# Nanobody variants against a bacterial methyltransferase type 11 domain-containing protein

The target was a bacterial methyltransferase type 11 domain-containing protein.

Target sequence: MGIYRDVILPRLCDLSMRNERLRPYRERVIGAAQGRVLEIGVGSGLNLPFYGPVVGEVLALEPSAGLVAMAREAPRSDLPVSFIDASAEAIPLDDKSVDTVVTTWTLCTIPDAAAALTEMRRVLRPGGKLLFVEHGLAPDRGVRWWQDTLTPVWRRISGGCHLNRPIRSMIECGGFRMERVETGYMQGPKPMTFMYEGSARPE

Starting nanobody (VHH), numbered sequentially along the chain: EVQLVESGGGLVQTGGSLRLSCTASGSISDFNVMGWYRQVPGTQYELVAGIFKYGTTVYEDSVKGRFTISRDNAKNTLYLQMNSLKPEDTGMYYCAGKEIGKRPYSWGQGTQVTVSS

The two are predicted to dock like this:
């Protein structure tokens, strides 16, 4: 509540997400989006410059007022963007209303990620895609131990981010069929940098 | 304004190859993204392949492994090498790019690709 949640934490999140090592992930994931796009957890709007010309509009979902304020100022050229102040756990959109759902480094922070994934599936049109890049549970036992050990503390200071979420399994259990998934470490602390990147389709 | 002109389209049999070129009237070195887009009659434009300023590429899943996008900033030209063509690749192909500074996308006039059975 108050200053930390509304002012300090959004600025810390923004600083952490401006890491240039994240740029290629944004280019690949956001660059593949098309049509009417729902972006889960738009944050400070760092993805907005990467949407291509086959994206007709972006519906930008972000419950944090501090992050939305930054996102409204982000460069986005001629792209129509509508900001939606809502949780991904209850998306205020009709069934089968969007062509692409995008989530980048957000599933770790959503309290009920299963509910959010069900909602993402609900709003996707037949033939639509979920595009994702997320950090989560690593395959290495030593890294997993650190992820499990650090997550309770990390959740308190990061606004709820889990280091140990099994991203692939979560997406599949949310009613998606994986079309493509690539995994690996990005440069950085291993408990925080095991990436899942890919696309999935609603079953 | 920078003008983009596509060339290299044509009629080809299934399994064949084509190389599309997109030549700009000015420098493309400041384009932060360029790409090839296609339209099948009666549908919206869809991404075929994109390339970002520092070399990241993105491909539509149906063409991945068959198509290769590249750019030559010195020649102000974007290329699309299209191999193992299928009838579903038939369509009008457009080159587009976006300059730094939030300008609208620059678009070409299109070049027709037709893949016969």
């Amino acid at each position: 509540m108050g200053i930390y949640r509304d002012v300090i934490l959004p600025r810390l999140c923004d600083l952490s997400m401006r890491n240039e090592r994240l740029r290629p992930y944004r280019e690949r994931v956001i660059g593949a989006a098309q049509g009417r796009v729902l972006e889960i957890g738009v944050g400070s709007g760092l993805n907005l410059p990467f949407y291509g010309p086959v994206v007709g509009e972006v519906l930008a979902l972000e419950p944090s007022a501090g992050l939305v304020a930054m996102a409204r100022e982000a460069p986005r050229s001629d792209l129509p963007v509508s900001f939606i102040d809502a949780s991904a756990e209850a998306i205020p959109l009709d069934d089968k209303s969007v062509d692409t759902v995008v989530t980048t480094w957000t599933l770790c922070t959503i309290p009920d990620a299963a509910a959010a994934l069900t909602e993402m599936r609900r709003v996707l049109r037949p033939g639509g895609k979920l595009l994702f890049v997320e950090h989560g549970l690593a395959p290495d036992r030593g890294v997993r131990w650190w992820q499990d050990t650090l997550t309770p503390v990390w959740r308190r200071i990061s606004g709820g981010c889990h280091l140990n979420r099994p991203i692939r399994s979560m997406i599949e259990c949310g009613g998606f069929r994986m079309e493509r998934v690539e995994t690996g470490y990005m440069q950085g602390p291993k408990p925080m940098t095991f990436m899942y990147e890919g696309s999935a389709r609603p079953e | 304004e920078v003008q983009l002109v596509e060339s290299g389209g044509g009629l080809v049999q299934t399994g064949g190859s084509l190389r599309l070129s997109c030549t700009a009237s000015g420098s493309i070195s400041d384009f932060n993204v360029m790409g090839w887009y296609r339209q099948v009659p009666g549908t919206q434009y869809e991404l075929v392949a994109g390339i970002f300023k520092y070399g990241t590429t993105v491909y539509e899943d149906s063409v991945k492994g068959r198509f290769t996008i590249s750019r030559d900033n010195a020649k102000n030209t974007l290329y699309l090498q299209m191999n193992s063509l299928k009838p579903e690749d038939t369509g009008m192909y457009y080159c587009a790019g976006k300059e730094i500074g939030k300008r609208p996308y620059s678009w070409g006039q299109g070049t027709q690709v037709t893949v016969s059975s």

All structures and effects on binding described here were computed, and none was measured experimentally.

## p.Thr56Met

Thr56, in the nanobody's CDR2 loop, hydrogen-bonded to Glu27 on a target helix and rested against it. Replacing it with methionine was predicted to be strongly deleterious, so the starting design remained the parent sequence. The variant could not be placed reliably on the target. Methionine is longer and has no hydroxyl, so it probably left the glutamate without a polar partner.

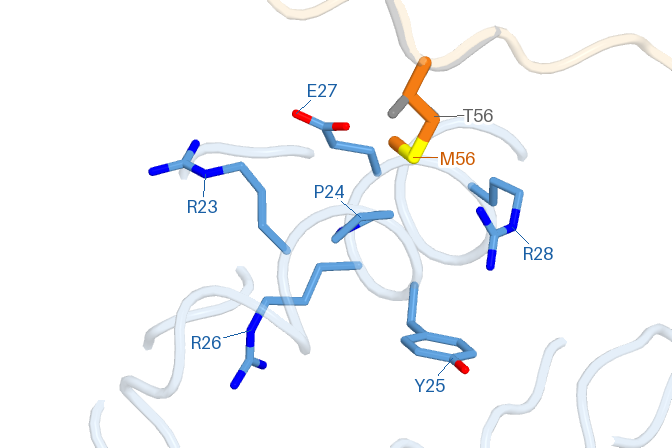
Overlay of p.Thr56Met on the parent's pose near target Arg23 to Arg28, with the old side chain gray, the new one orange and target residues blue. Throughout, dashed lines are the polar contacts of just the one model drawn; a bond that most other predictions lack is treated as absent in the text.

## p.Thr56Ser

The same threonine, the partner of target Glu27, became serine. The modelled interaction got weaker, though less drastically than with methionine, and the change was dropped. No dependable binding geometry emerged. Serine retains the hydroxyl but lacks the methyl group, which suggested that threonine's branched shape also mattered, perhaps by holding the hydroxyl in position.

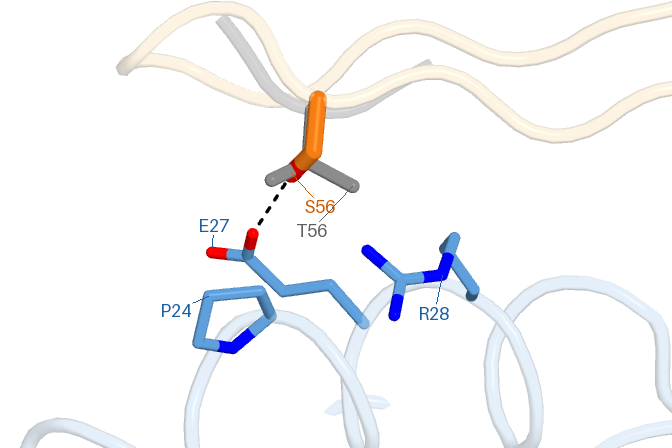
The p.Thr56Ser change beside target Pro24, Glu27 and Arg28.

## p.Val58Ser and p.Lys98His

In the parent sequence, CDR2 Val58 lay against the target helix at Arg28, Gly31 and Ala32, while CDR3 Lys98 hydrogen-bonded to target Ser77 in a loop. Changing them to serine and histidine, respectively, was expected to reduce affinity sharply, and neither change was kept. The variant's placement was uncertain. Serine offers less nonpolar surface than valine, and histidine has less reach than lysine, but their effects could not be separated.

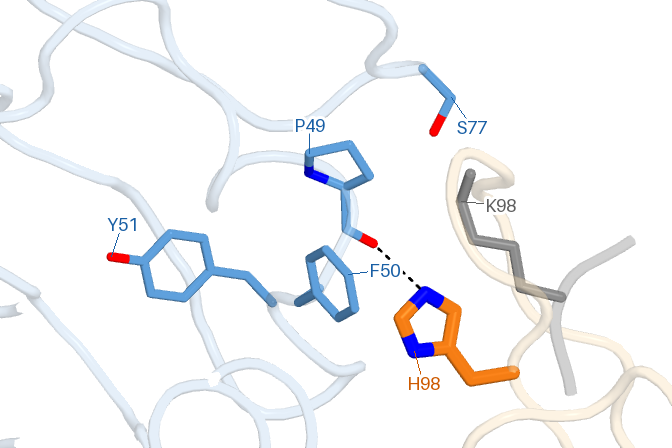
The p.Lys98His change with target Pro49, Phe50, Tyr51 and Ser77.

## p.Lys102Tyr

Lys102 in CDR3 only grazed target Ser77. A tyrosine here was predicted to be highly damaging, and the parent sequence stood. Modelling gave no trustworthy complex. So slight an original contact did not explain the loss, although an altered CDR3 shape or the removal of a positive charge might have contributed.

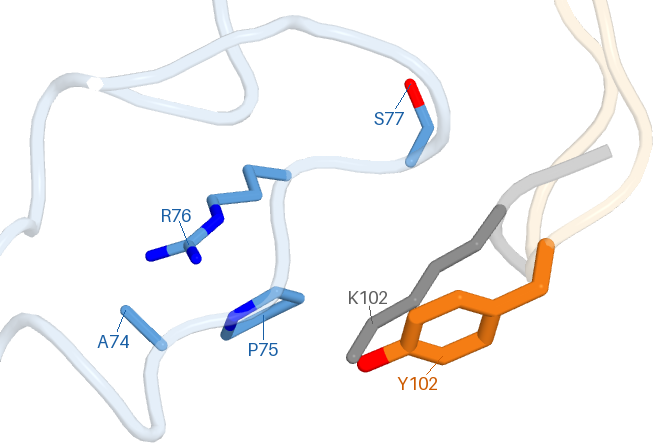
The p.Lys102Tyr change, overlaid on the parent's pose near target Ala74, Pro75, Arg76 and Ser77.

## p.Thr56Gly

This change removed the side chain with which nanobody Thr56 engaged target Glu27. The modelled interaction became much weaker, and threonine was retained. The variant had no well-defined position on the target. Glycine supplies neither hydroxyl nor methyl, and its flexibility may also have loosened CDR2.

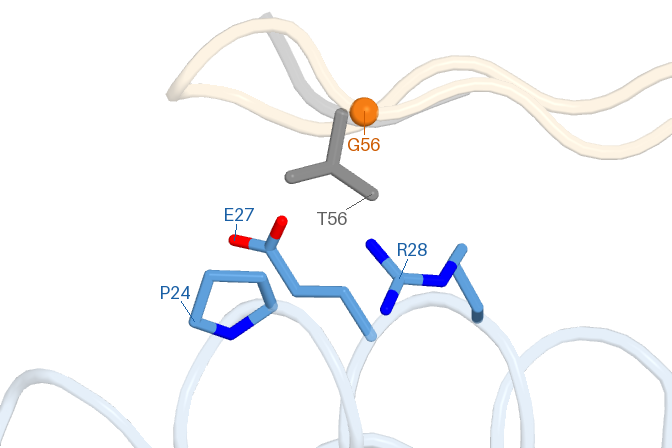
The p.Thr56Gly change near target Pro24, Glu27 and Arg28.

## p.Thr56Gly and p.Val58Met

Glycine again replaced the threonine at target Glu27, now with methionine in place of nanobody Val58, which met target Arg28, Gly31 and Ala32. Together they were predicted to be severely deleterious and were discarded. The binding mode was again unresolved. Because the glycine alone had caused a large predicted loss, this variant said little about methionine at position 58.

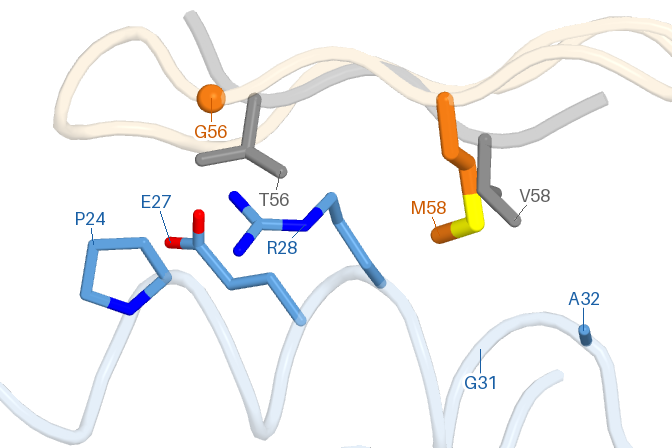
The p.Thr56Gly and p.Val58Met changes with target Pro24, Glu27, Arg28, Gly31 and Ala32.

## p.Lys98Arg and p.Pro104Glu

Both changes fell in CDR3, where Lys98 hydrogen-bonded to target Ser77 and Pro104 brushed target Asp78. The pair was predicted to be beneficial, and this variant became the parent sequence.

Arg98 formed a hydrogen bond to the backbone of target Pro49, while Glu104, like the proline, made only marginal contact with Asp78. Arginine's long side chain and hydrogen-donating guanidinium group suit a backbone carbonyl, which offered a plausible explanation. Removing proline could also have relaxed the loop, however, so neither change could be credited alone.

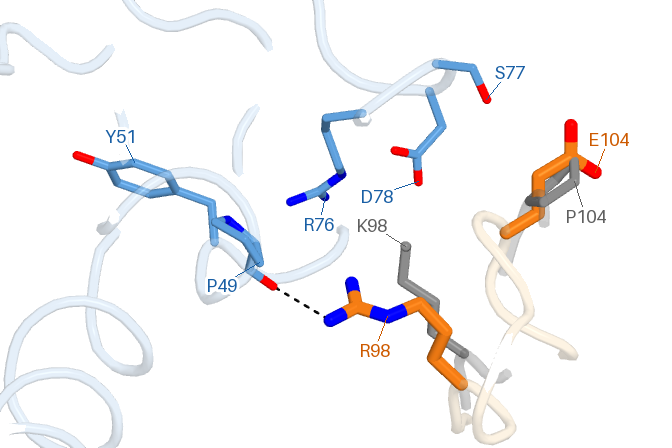
The p.Lys98Arg and p.Pro104Glu changes with target Pro49, Tyr51, Arg76, Ser77 and Asp78.

## p.Phe52Asn

The ring of CDR2 Phe52 leaned on target Glu27. Asparagine in its place was expected to reduce affinity greatly and was not carried forward. No reliable arrangement of the two proteins was found. Although an amide can hydrogen-bond to glutamate, the result suggested that this site depended on the ring's broad surface.

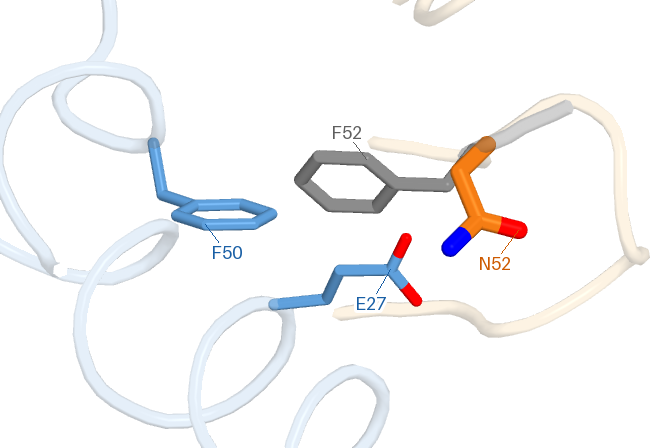
Overlay of p.Phe52Asn on the parent's pose, with target Glu27 and Phe50.

## p.Phe52Leu

Leucine was next substituted for the nanobody phenylalanine lying against target Glu27. This was predicted to be very damaging, leaving the parent sequence unchanged. The complex could not be modelled with confidence. Since leucine is also nonpolar, hydrophobicity alone seemed insufficient, and the ring's size or flatness was probably needed.

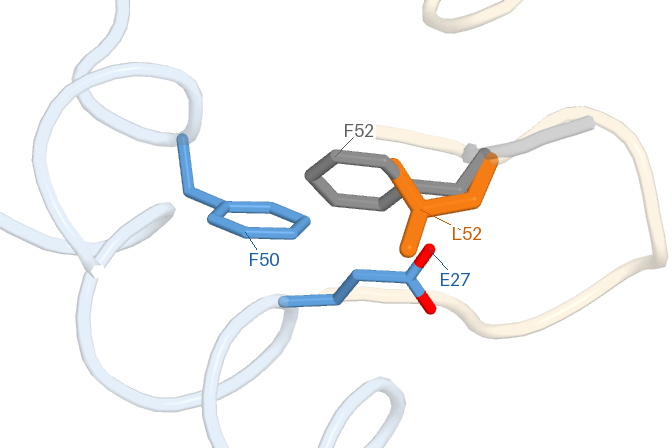
The p.Phe52Leu change, laid onto the parent's pose beside target Glu27 and Phe50.

## p.Thr56Ile and p.Arg103Gly

Isoleucine replaced CDR2 Thr56, the hydrogen-bond partner of target Glu27, and glycine replaced CDR3 Arg103, which lightly touched target Ser77 and Asp78. The modelled interaction got far weaker, and both changes were set aside.

Ile56 contacted target Pro24, Glu27 and Arg28 but made no hydrogen bond, and Gly103 stayed at the fringe of Ser77 and Asp78. The nanobody shifted, losing a salt bridge that its framework Asp61 had made with target Arg180 in the parent sequence. The missing hydroxyl was a likely contributor, but the glycine may have shared responsibility.

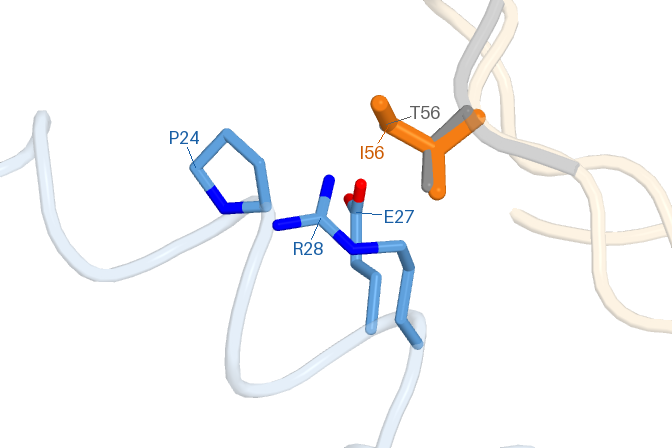
The p.Thr56Ile change against target Pro24, Glu27 and Arg28.

## p.Tyr54Ser

Tyr54 in CDR2 had no consistent contact with the target. Changing it to serine was predicted to be strongly advantageous, and the variant was adopted as the parent sequence.

Ser54 hydrogen-bonded to target Glu27, joining nanobody Thr56 at that carboxylate. Tyrosine also has a hydroxyl, but serine holds it close to the backbone, apparently at a more suitable distance. The salt bridge between nanobody Asp61 and target Arg180 disappeared here too, so its loss was compatible with a large predicted gain.

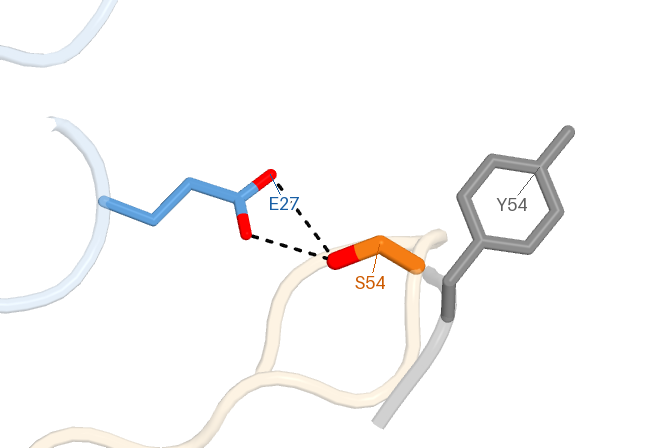
The p.Tyr54Ser change next to target Glu27.

## p.Asn32Phe

Asn32 in CDR1 likewise made no lasting contact with the target. With phenylalanine there, the modelled interaction got stronger, and the change was carried into the parent sequence. The new ring settled against target Pro49 and Phe50. Proline and phenylalanine present nonpolar faces that suit an aromatic partner, so the gain probably came from covering a patch that asparagine had left unused.

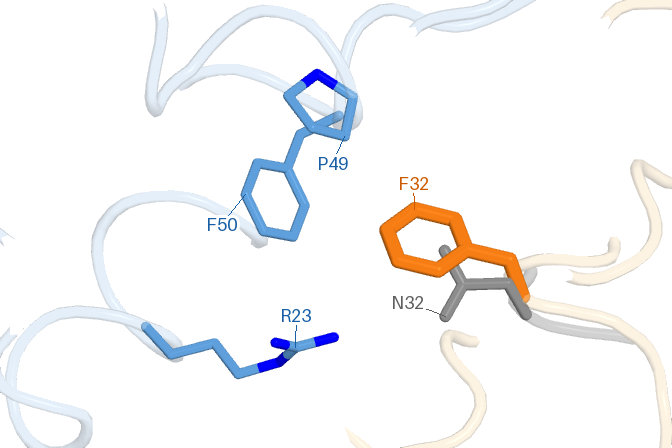
The p.Asn32Phe change with target Arg23, Pro49 and Phe50.

## p.Phe32Ile and p.Phe52Arg

Nanobody Phe32 covered target Pro49 and Phe50, and nanobody Phe52 by now touched both Glu27 and Phe50 of the target. Replacing them with isoleucine and arginine, respectively, was expected to reduce affinity substantially, so both rings stayed. The variant lacked a credible docked position. Arginine might have paired with Glu27, but any such benefit apparently did not offset removing both aromatic neighbours of target Phe50. The share due to each change was unknown.

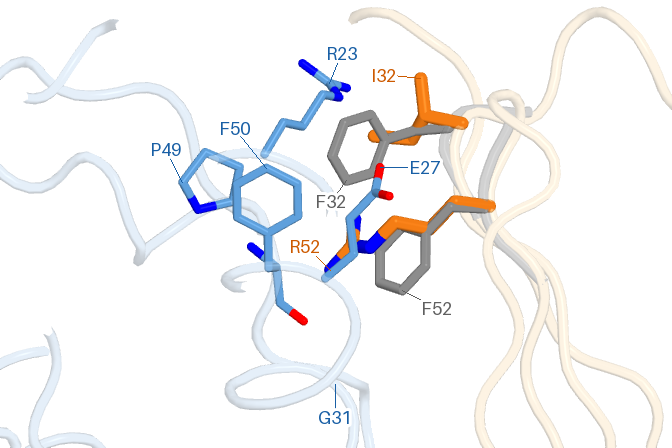
Overlay of p.Phe32Ile and p.Phe52Arg on the parent's pose, with target Arg23, Glu27, Gly31, Pro49 and Phe50.

## p.Thr56Asp

Nanobody Thr56, still hydrogen-bonded to target Glu27, was changed to aspartate. The change was predicted to be markedly deleterious and was rejected.

Asp56 touched target Pro24 and Glu27, but the hydrogen bond was gone and the acidic side chains lay close together. Repulsion probably added to the cost of losing the hydroxyl. A new salt bridge between framework Lys64 and target Glu182 did not compensate.

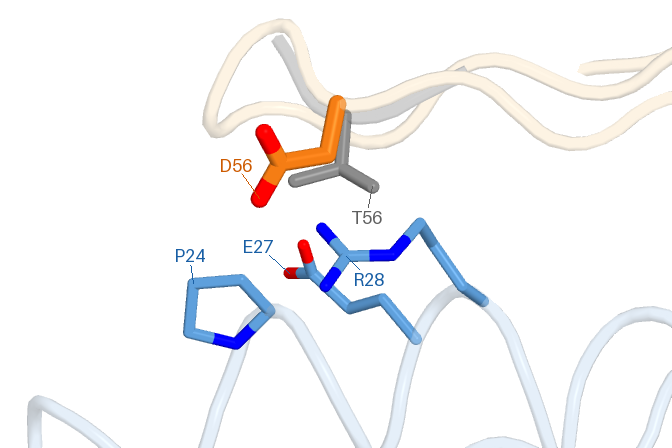
The p.Thr56Asp change beside target Pro24, Glu27 and Arg28.

## p.Arg98Pro

CDR3 Arg98 hydrogen-bonded to the backbone of target Pro49 and lay along target Ser77. Proline at this position made the modelled interaction much weaker, and arginine was kept.

Pro98 no longer engaged the target steadily, and the effects spread. Nanobody Phe32 lost contact with target Pro49, Arg103 lost its backbone-to-backbone hydrogen bond with target Asp78, and Tyr105 lost its hydrogen bond to the backbone of target Tyr51. Proline cannot donate a hydrogen bond and constrains the chain, so it probably both removed an anchor and distorted CDR3.

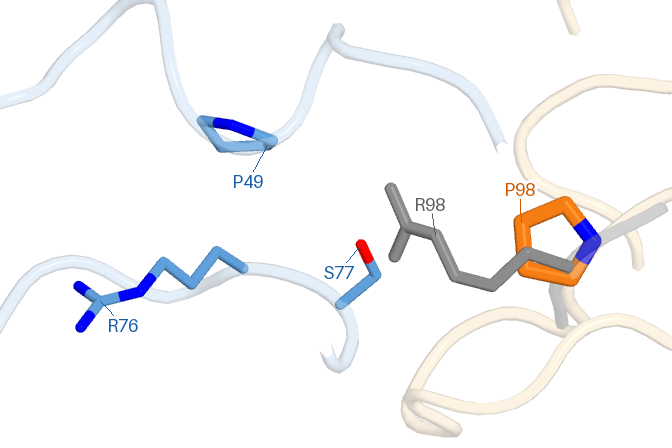
The p.Arg98Pro change with target Pro49, Arg76 and Ser77.

## p.Phe32Tyr

This change added a hydroxyl to the CDR1 ring that sat on target Pro49 and Phe50. It was predicted to be damaging, though not drastically, and was not retained. Tyr32 still met Phe50 but no longer Pro49. The polar hydroxyl may have been hard to accommodate, nudging the ring off part of the patch.

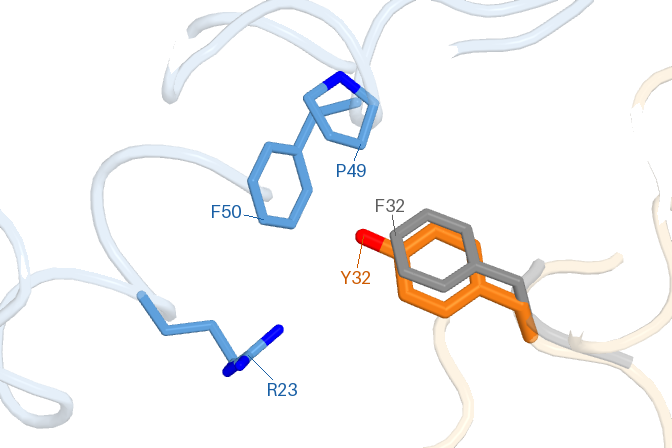
The p.Phe32Tyr change near target Arg23, Pro49 and Phe50.

## The resulting design

The best design overall carried p.Asn32Phe, p.Tyr54Ser, p.Lys98Arg and p.Pro104Glu. Its interface was modelled with confidence, and its predicted interaction was far stronger than that of the starting nanobody.

Final sequence: EVQLVESGGGLVQTGGSLRLSCTASGSISDFFVMGWYRQVPGTQYELVAGIFKSGTTVYEDSVKGRFTISRDNAKNTLYLQMNSLKPEDTGMYYCAGREIGKREYSWGQGTQVTVSS

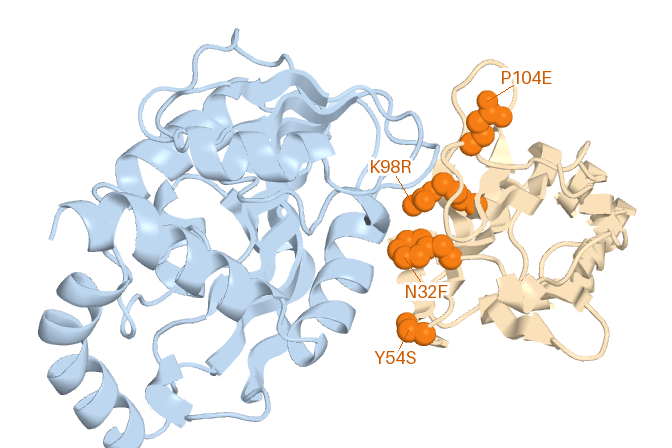
The whole final complex, with the target pale blue, the nanobody pale orange and side chains differing from the start as orange spheres.

## What the predictions favored

At target Glu27, the predictions favored short hydroxyl side chains, supplied by nanobody Ser54 and Thr56. Every variant replacing Thr56 fared worse, with serine costing least. Over target Pro49 and Phe50, they favored phenylalanine at nanobody position 32, with Phe52 spanning target Phe50 and Glu27.

In CDR3, they favored a long hydrogen-bond donor at position 98, where arginine reached the backbone of target Pro49, although it was introduced only together with Glu104. Nanobody Arg103 formed a salt bridge and a backbone hydrogen bond with target Asp78. Nanobody Tyr105 bonded to the backbone of target Tyr51 and joined framework Tyr37 and Trp107 around target Pro53. Nanobody Val58 covered target Gly31 and Ala32, and Asp61 paired with target Lys129. None of these supporting residues was changed alone, so their preferences remained less certain.

Like charges persisted between nanobody Asp61, Lys64 and Glu104 and target Glu179, Arg180 and Asp78, respectively, and relieving them in the final design went untested. The predictions argued against an acidic or hydroxyl-free residue at nanobody position 56, loss of the ring at 52, proline at 98, and tyrosine at 32 or 102.